Target, an AMP-binding protein from Chitinophaga sp. GbtcB8: MLTYRQLDEHANRLAHYLQTKYSVGNGVLVGIFQERSEWQVISILGIMKAGAAYVPVDPAYPQERIRYILSDSDLRVLLDEAALSQFREELADYPVTALPRTLQPD

Starting binder, a nanobody: EVQLQASGGGLVQAGGSLRLSCAASRSIPSIVEEGWYRQAPGKQRELVASIDILNETDYPDSVKGRFAISRDNAENTVYLQMNSLKPEDTAVYYCNTIVLGRKSFWGQGTQVTVSS

A model of the two together, with the target as the first chain:
Amino acid sequence: MLTYRQLDEHANRLAHYLQTKYSVGNGVLVGIFQERSEWQVISILGIMKAGAAYVPVDPAYPQERIRYILSDSDLRVLLDEAALSQFREELADYPVTALPRTLQPD
Amino acid sequence: EVQLQASGGGLVQAGGSLRLSCAASRSIPSIVEEGWYRQAPGKQRELVASIDILNETDYPDSVKGRFAISRDNAENTVYLQMNSLKPEDTAVYYCNTIVLGRKSFWGQGTQVTVSS
């Protein structure tokens, strides 16, 4: 069970991971291909904190929809279970602090 | 940095079976397809089995019904079960992993020799 603080810290670390490993930032799309879990929430938050947009690729979608998203989306990376496993092995390598902010709309 | 290690080849009599393994040194993010290829002396490399991100498999007619590809994500390993082997199946077998963005990894070959 993760606290709000732990979720925020993991999301900050994931944002650093995405920037470091995949050059994720503004204007970049990151797919999420995961079963439902708190790590899916961490993924959404981390992508947003990195300044990118997420694209859900739910394993429960019809296969044709999944193929279409993967073929037609310009995804930088697909955060699947293998990506989460790698990230969790490297957690200590990434800061828990938020990325430097650019101007945020709203 | 990721290495694919293919193993399980050897000498077997016609009608026999072998199971090939392809182990990745670490988990590979964003895999869209994994497969097995073979190359006999004097011939072009050919696909013999593939499995995609949706677990759909594909086989050429020459091996359909005799070969089965499977995957164990927990062990980062892909298998090729080869049954009812024929001398024509003699080749070096290679595994391949394709990730998002058309990047691919190849394993070293493992020799399969089927005696008549």
């Amino acid at each position: 069970m993760l606290t709000y603080r732990q979720l925020d810290e993991h999301a900050n670390r994931l944002a650093h991971y995405l920037q470091t490993k995949y050059s994720v930032g503004n204007g970049v799309l990151v797919g999420i291909f995961q079963e439902r879990s708190e790590w899916q929430v961490i993924s959404i938050l981390g992508i947003m904190k990195a300044g990118a947009a997420y694209v859900p690729v739910d394993p429960a979608y019809p296969q044709e929809r999944i193929r279409y998203i993967l073929s037609d989306s310009d995804l930088r990376v697909l955060l699947d279970e293998a990506a989460l496993s790698q990230f969790r092995e490297e957690l200590a390598d990434y800061p828990v602090t938020a990325l430097p902010r650019t101007l945020q709309p709203d | 940095e990721v290495q694919l290690q293919a193993s399980g080849g050897g000498l077997v009599q016609a009608g026999g079976s072998l199971r090939l393994s392809c182990a990745a040194s670490r988990s590979i993010p964003s895999i869209v397809e994994e497969g097995w290829y073979r190359q006999a002396p004097g011939k072009q490399r050919e696909l013999v089995a593939s499995i995609d991100i949706l677990n759909e498999t594909d086989y050429p007619d020459s091996v359909k019904g005799r070969f089965a590809i499977s995957r164990d994500n927990a062990e980062n390993t892909v298998y090729l079960q080869m049954n009812s082997l024929k001398p024509e199946d003699t080749a070096v077998y290679y595994c391949n992993t394709i990730v998002l963005g058309r990047k691919s990894f190849w394993g070293q070959g493992t020799q399969v020799t089927v005696s008549s």

The site combines a hydrophobic patch (target F33, I66, L70, V77 and L78) with accessible loop backbone and the polar helix residues Q63 and Q86. Initially, the binder's CDR1 lies along target L78, D80, A82 and A83, CDR2 covers F33, I66 and L70, and CDR3 rests on L75 and V77. Binder R26 and D52 form salt bridges with target E90 and R67, respectively.

Numbering is sequential along each chain and follows no antibody scheme. Each variant is made from the baseline, the best design so far, and compared with it. All structures and outcomes are computational predictions rather than measurements.

## Variant 1: E56 and G101

Once E56->Y/G101->Q is made, the predicted interaction with the target is strengthened. In CDR2, E56 only grazes target Q63 and R67, whereas the tyrosine lies against Q63. In CDR3, glutamine replaces an unengaged glycine and hydrogen-bonds to the target L75 backbone. Elsewhere, binder S27 gains hydrogen bonds to target Q86 and binder V32 meets target L70, while binder L54 leaves target R67. Either substitution could explain the gain, and both enter the baseline.

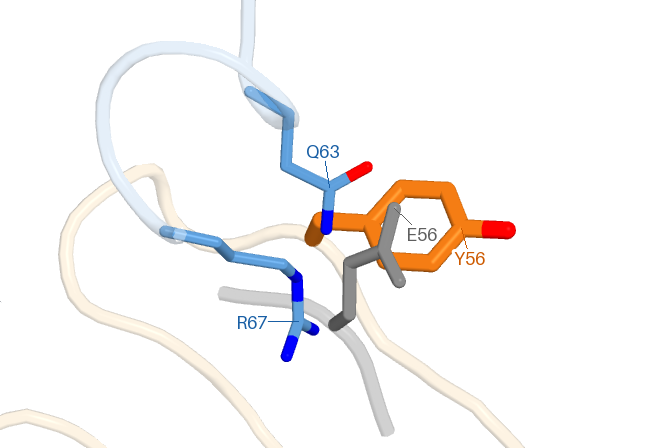
E56->Y beside target Q63 and R67, with the old side chain gray, the new one orange and target residues blue. The close-ups each come from a single predicted structure, whose polar contacts are dashed; the text follows the consensus of the predictions, so the two can differ.

## Variant 2: E33 and L100

With E33->F/L100->M, predicted binding weakens sharply. In the baseline, binder E33 has no stable partner and L100 sits against target L75, V77 and L78. The variant cannot be placed reliably on the target, so contacts cannot say which substitution is responsible.

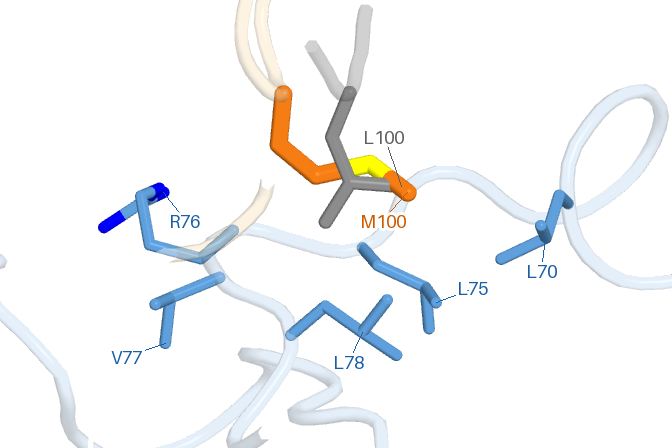
L100->M among target L70, L75, V77 and L78.

## Variant 3: I53 and L54

The I53->M/L54->Q substitutions boost predicted affinity. In CDR2, methionine keeps isoleucine's contact with target F33 and exchanges L70 for I66. Leucine at 54 touches target F33, P59, Q63 and I66; glutamine retains I66 and hydrogen-bonds to the backbone of P59 and Y61. Its amide plausibly satisfies polar groups that leucine can only cover, although methionine may also contribute. Both are carried forward.

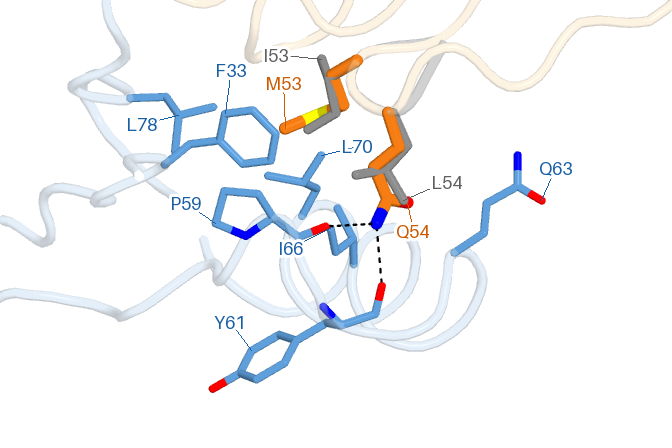
I53->M/L54->Q with target F33, P59, Y61, I66 and L70.

## Variant 4: S27

When S27->F is tried, modelled binding drops steeply. This CDR1 serine hydrogen-bonds to target Q86 through both side chain and backbone, and no dependable pose emerges with phenylalanine. The ring lacks the hydroxyl and is probably too bulky beside the target helix.

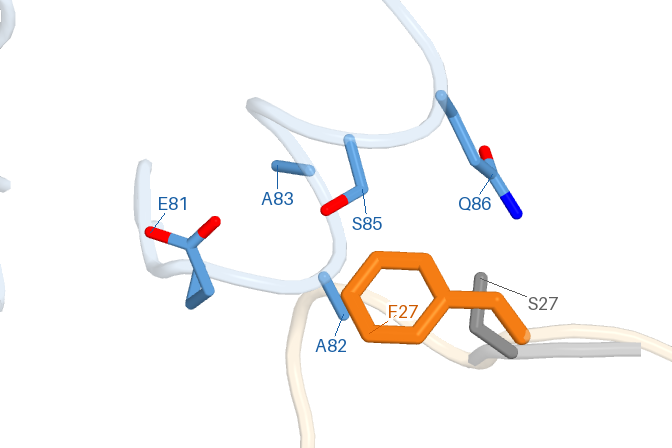
S27->F laid onto the baseline pose, near target A82, A83 and Q86.

## Variant 5: S27 and Q101

After S27->N/Q101->H, the binder is expected to roughly match the baseline in affinity. Asparagine preserves the bonds to target Q86, adds one to the A82 backbone and packs against both residues. Histidine keeps the bond to the target L75 backbone and touches D74, while binder M53 reaches target L70. The added contacts bring no clear benefit, and the baseline stands.

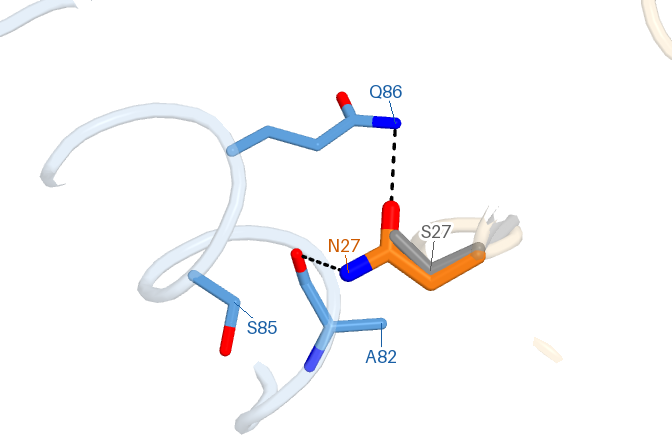
S27->N beside target A82, S85 and Q86.

## Variant 6: S27 and P29

In the presence of S27->N/P29->G, modelled binding appears diminished. Binder P29 normally rests on target A83 and Q86, but neither new residue holds a contact, and binder S30 loses its bond to target D80. A salt bridge from binder R26 to target E89 and repacking of binder M53 do not compensate. Since asparagine is tolerated in variant 5, the likelier cause is glycine, which removes proline's ring and may loosen CDR1.

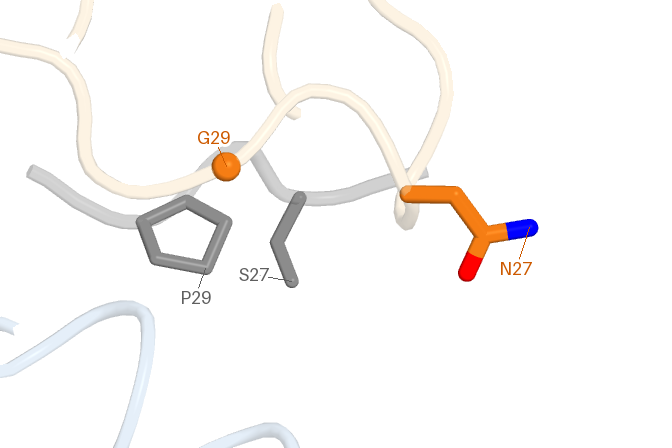
S27->N/P29->G with the old binder laid onto the new pose and no target residue near enough to draw.

## Variant 7: S30 and I31

Once S30->N/I31->T is made, the predicted interaction is undermined. Asparagine reproduces serine's contacts with target L78 and D80, and threonine, like isoleucine, merely brushes D80. Nearby, binder P29 gains target A82 and binder S27 loses its side-chain bond to target Q86, suggesting a small, unfavorable adjustment of CDR1.

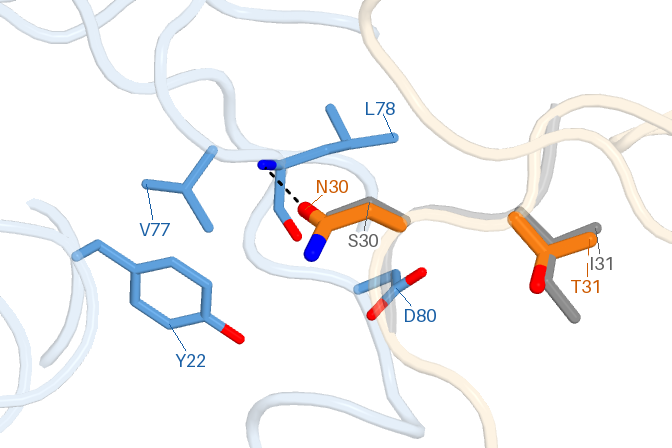
S30->N/I31->T with target Y22, V77, L78 and D80.

## Variant 8: S27 and L100

With S27->T/L100->P, computed binding weakens greatly. Threonine retains a hydroxyl yet loses the hydrogen bonds to target Q86, perhaps because its branch alters the local geometry. Proline keeps only target V77 of leucine's partners and may constrain the CDR3 backbone. Binder M53 and Q101 gain packing on target L78 and L75, respectively, without rescuing the variant. Either substitution could be at fault.

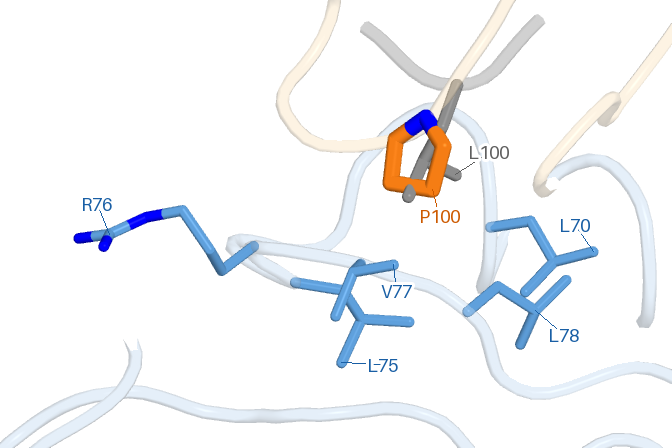
L100->P beside target L75, V77 and L78.

## Variant 9: Y56 and L100

The Y56->H/L100->F substitutions severely compromise predicted affinity. A smaller ring replaces the tyrosine on target Q63, and a bulky one replaces the leucine on target L75, V77 and L78. Crowding at binder position 100 is conceivable, but there is no trustworthy pose to test the idea.

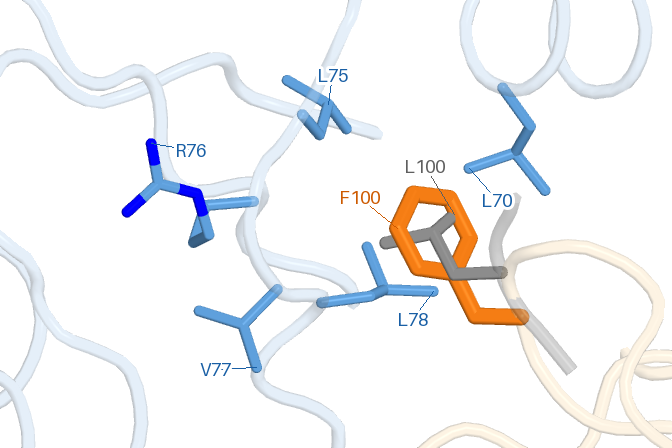
L100->F among target L70, L75, V77 and L78.

## Variant 10: R26 and M53

When R26->S/M53->Y is tried, modelled binding falls markedly, and the binder finds no settled position. Baseline R26 only skims target Q86, whereas M53 nestles against target F33 and I66. A rigid, polar-tipped tyrosine may fit poorly where flexible methionine lies, though its effect is not isolated.

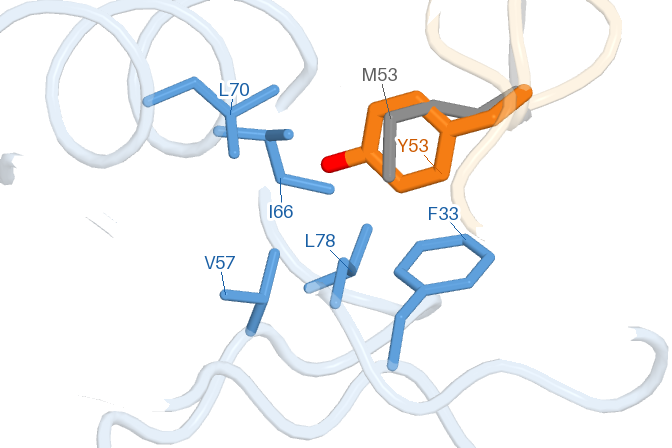
M53->Y laid onto the baseline pose, among target F33, V57, I66, L70 and L78.

## Variant 11: S30

After S30->N, the binder is expected to lose affinity relative to the baseline. The contacts with target L78 and D80 persist, but binder P29 again meets target A82 and binder S27 again loses its side-chain bond to target Q86. Asparagine alone thus reproduces variant 7, probably because its extra bulk displaces the neighboring loop residues.

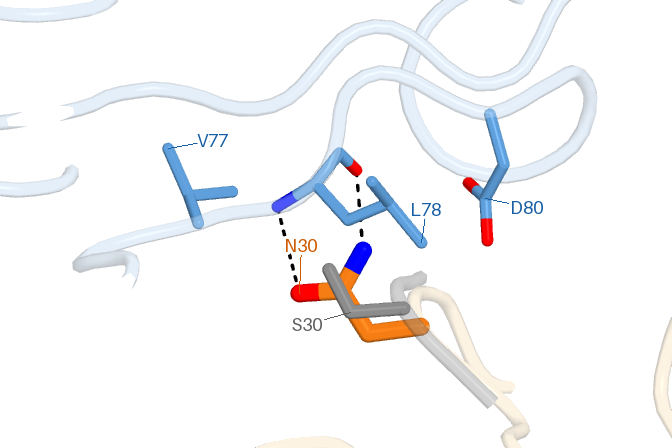
S30->N beside target V77, L78 and D80.

## Variant 12: V32 and Y56

In the presence of V32->A/Y56->W, predicted binding appears greatly diminished. Alanine shortens the side chain that reaches target L70, and tryptophan enlarges the ring on target Q63. Lost packing and crowding are both plausible, but the pose is too uncertain to distinguish them.

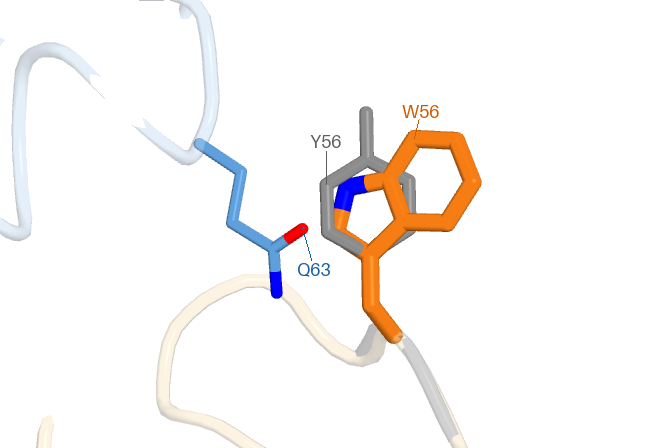
Y56->W laid onto the baseline pose, next to target Q63.

## Variant 13: S30 and Q101

Once S30->I/Q101->E is made, the computed interaction is badly undermined, and no reliable complex results. Isoleucine cannot supply serine's side-chain hydrogen bond to the target L78 backbone. Glutamate lacks the amide donor that probably links glutamine to the target L75 backbone. Either change could matter.

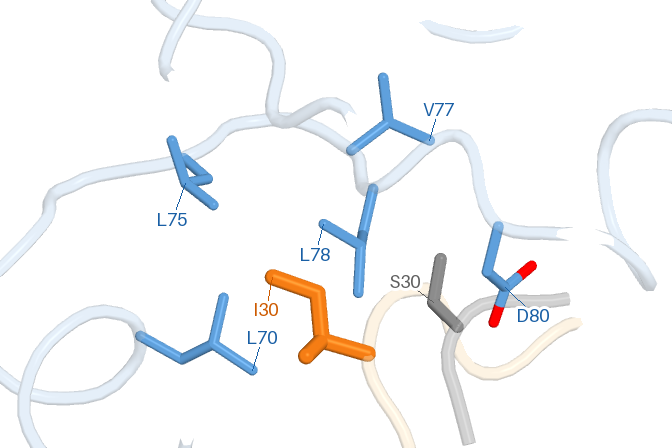
S30->I among target L70, L75, V77, L78 and D80.

## Variant 14: I31 and Q54

With I31->R/Q54->L, predicted binding weakens. Arginine remains at the margin of target D80. Leucine regains its packing on target F33, P59 and Q63 but forfeits the backbone bonds to P59 and Y61, while binder S27 and P29 disengage from target Q86. This is consistent with a preference for glutamine at 54, although arginine may be what disturbs CDR1.

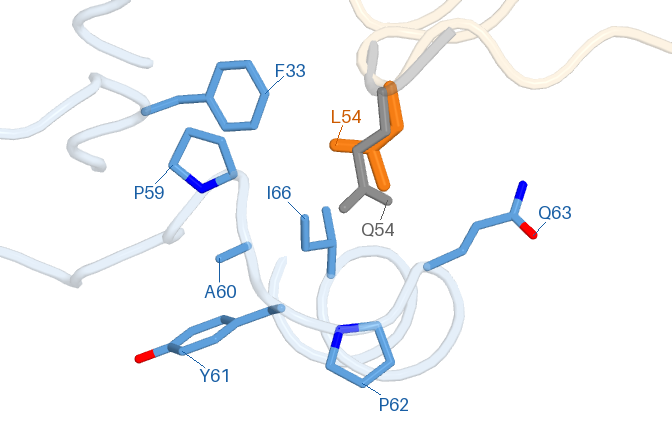
Q54->L with target F33, P59, Y61, Q63 and I66.

## Variant 15: S30 and Q54

The S30->N/Q54->L substitutions heavily compromise predicted affinity, leaving no credible pose. Because S30->N alone costs less, the further loss points to leucine. The bonds from binder Q54 to target P59 and Y61 may hold the complex in place when CDR1 is perturbed.

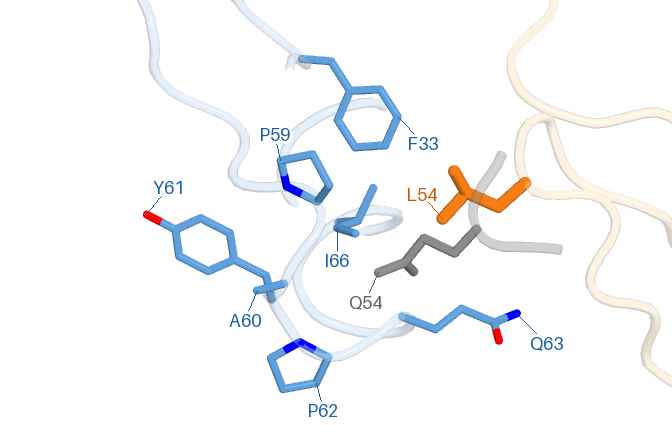
Q54->L near target P59, Y61 and I66.

## Variant 16: S30 and D52

When S30->G/D52->L is tried, modelled binding drops far below the baseline and the pose shifts. Glycine loses target L78 and D80, while leucine trades aspartate's hydrogen bond with target Q63 for packing on Q63, I66 and R67. Binder S27 and P29 release target Q86 and A83, respectively. A salt bridge from binder E33 to target R67 and wider packing by binder M53 do not make up the loss, suggesting that the polar contacts help set the binder's orientation.

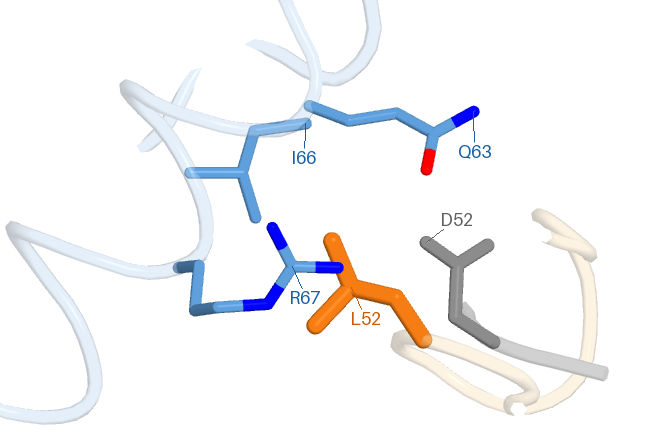
D52->L beside target Q63, I66 and R67.

## Variant 17: I31

After I31->V, expected affinity is about level with the baseline, which is retained. Both side chains scarcely reach target D80, so the missing carbon probably contributes little to the interface.

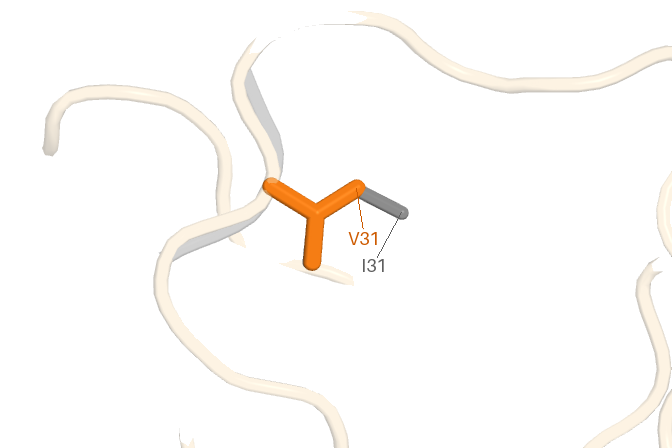
I31->V, with no target residue close enough to be shown.

## Variant 18: L100

In the presence of L100->V, predicted binding appears enhanced, and valine is kept. It holds target V77 but gives up L75 and L78. Binder M53 now reaches target L78, and binder Q101 exchanges its bond to target L75 for packing on R76. The shorter side chain may let its neighbors settle more favorably. Proline in variant 8 also touches only V77, so that loss more likely reflects backbone constraint or S27->T than reduced packing.

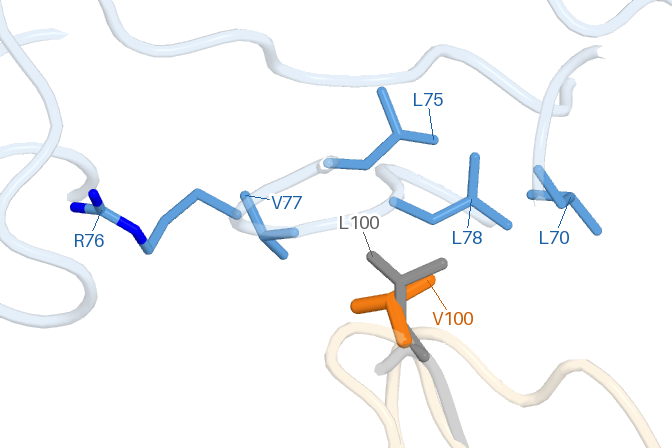
L100->V among target L75, R76, V77 and L78.

## The resulting design

The best design carries I53->M/L54->Q/E56->Y/L100->V/G101->Q and is predicted to bind far better than the starting nanobody, with a confidently modelled interface.

Its sequence is: EVQLQASGGGLVQAGGSLRLSCAASRSIPSIVEEGWYRQAPGKQRELVASIDMQNYTDYPDSVKGRFAISRDNAENTVYLQMNSLKPEDTAVYYCNTIVVQRKSFWGQGTQVTVSS

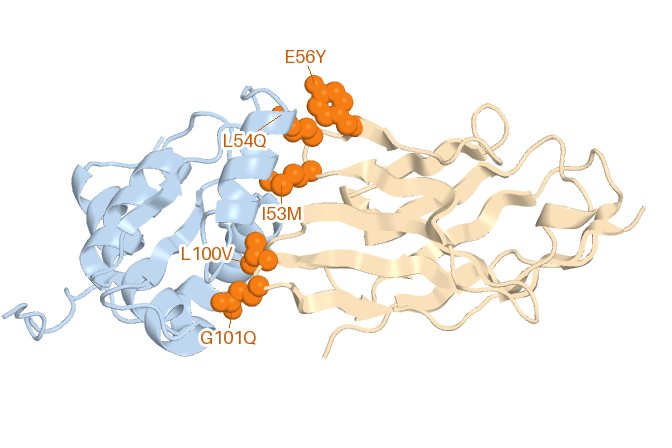
The final complex, with the target pale blue, the binder pale orange and the substituted side chains as orange spheres.

In CDR1, the predictions favor a compact polar residue at 27 facing target Q86, proline at 29 against the target helix, and serine at 30 bonded to target L78 and D80. Position 27 seems to accept asparagine as well as serine, and peripheral position 31 tolerates valine. Binder V32 and M53 cover the hydrophobic patch with nonaromatic side chains. Beside them, binder Q54 offers an amide to the backbone of target P59 and Y61, while binder D52 and Y56 engage target Q63. In CDR3, valine is preferred to leucine at 100 on target V77, with Q101 against target R76.

The clearest things to avoid are phenylalanine at 27, asparagine at 30 and, at least alongside the latter, leucine at 54. Glycine at 29 and bulkier aromatics at 53, 56 or 100 are also suspect, although each is tested only in combination. Overall, the predictions favor modestly sized hydrophobic residues on the patch, surrounded by well-placed hydrogen bonds.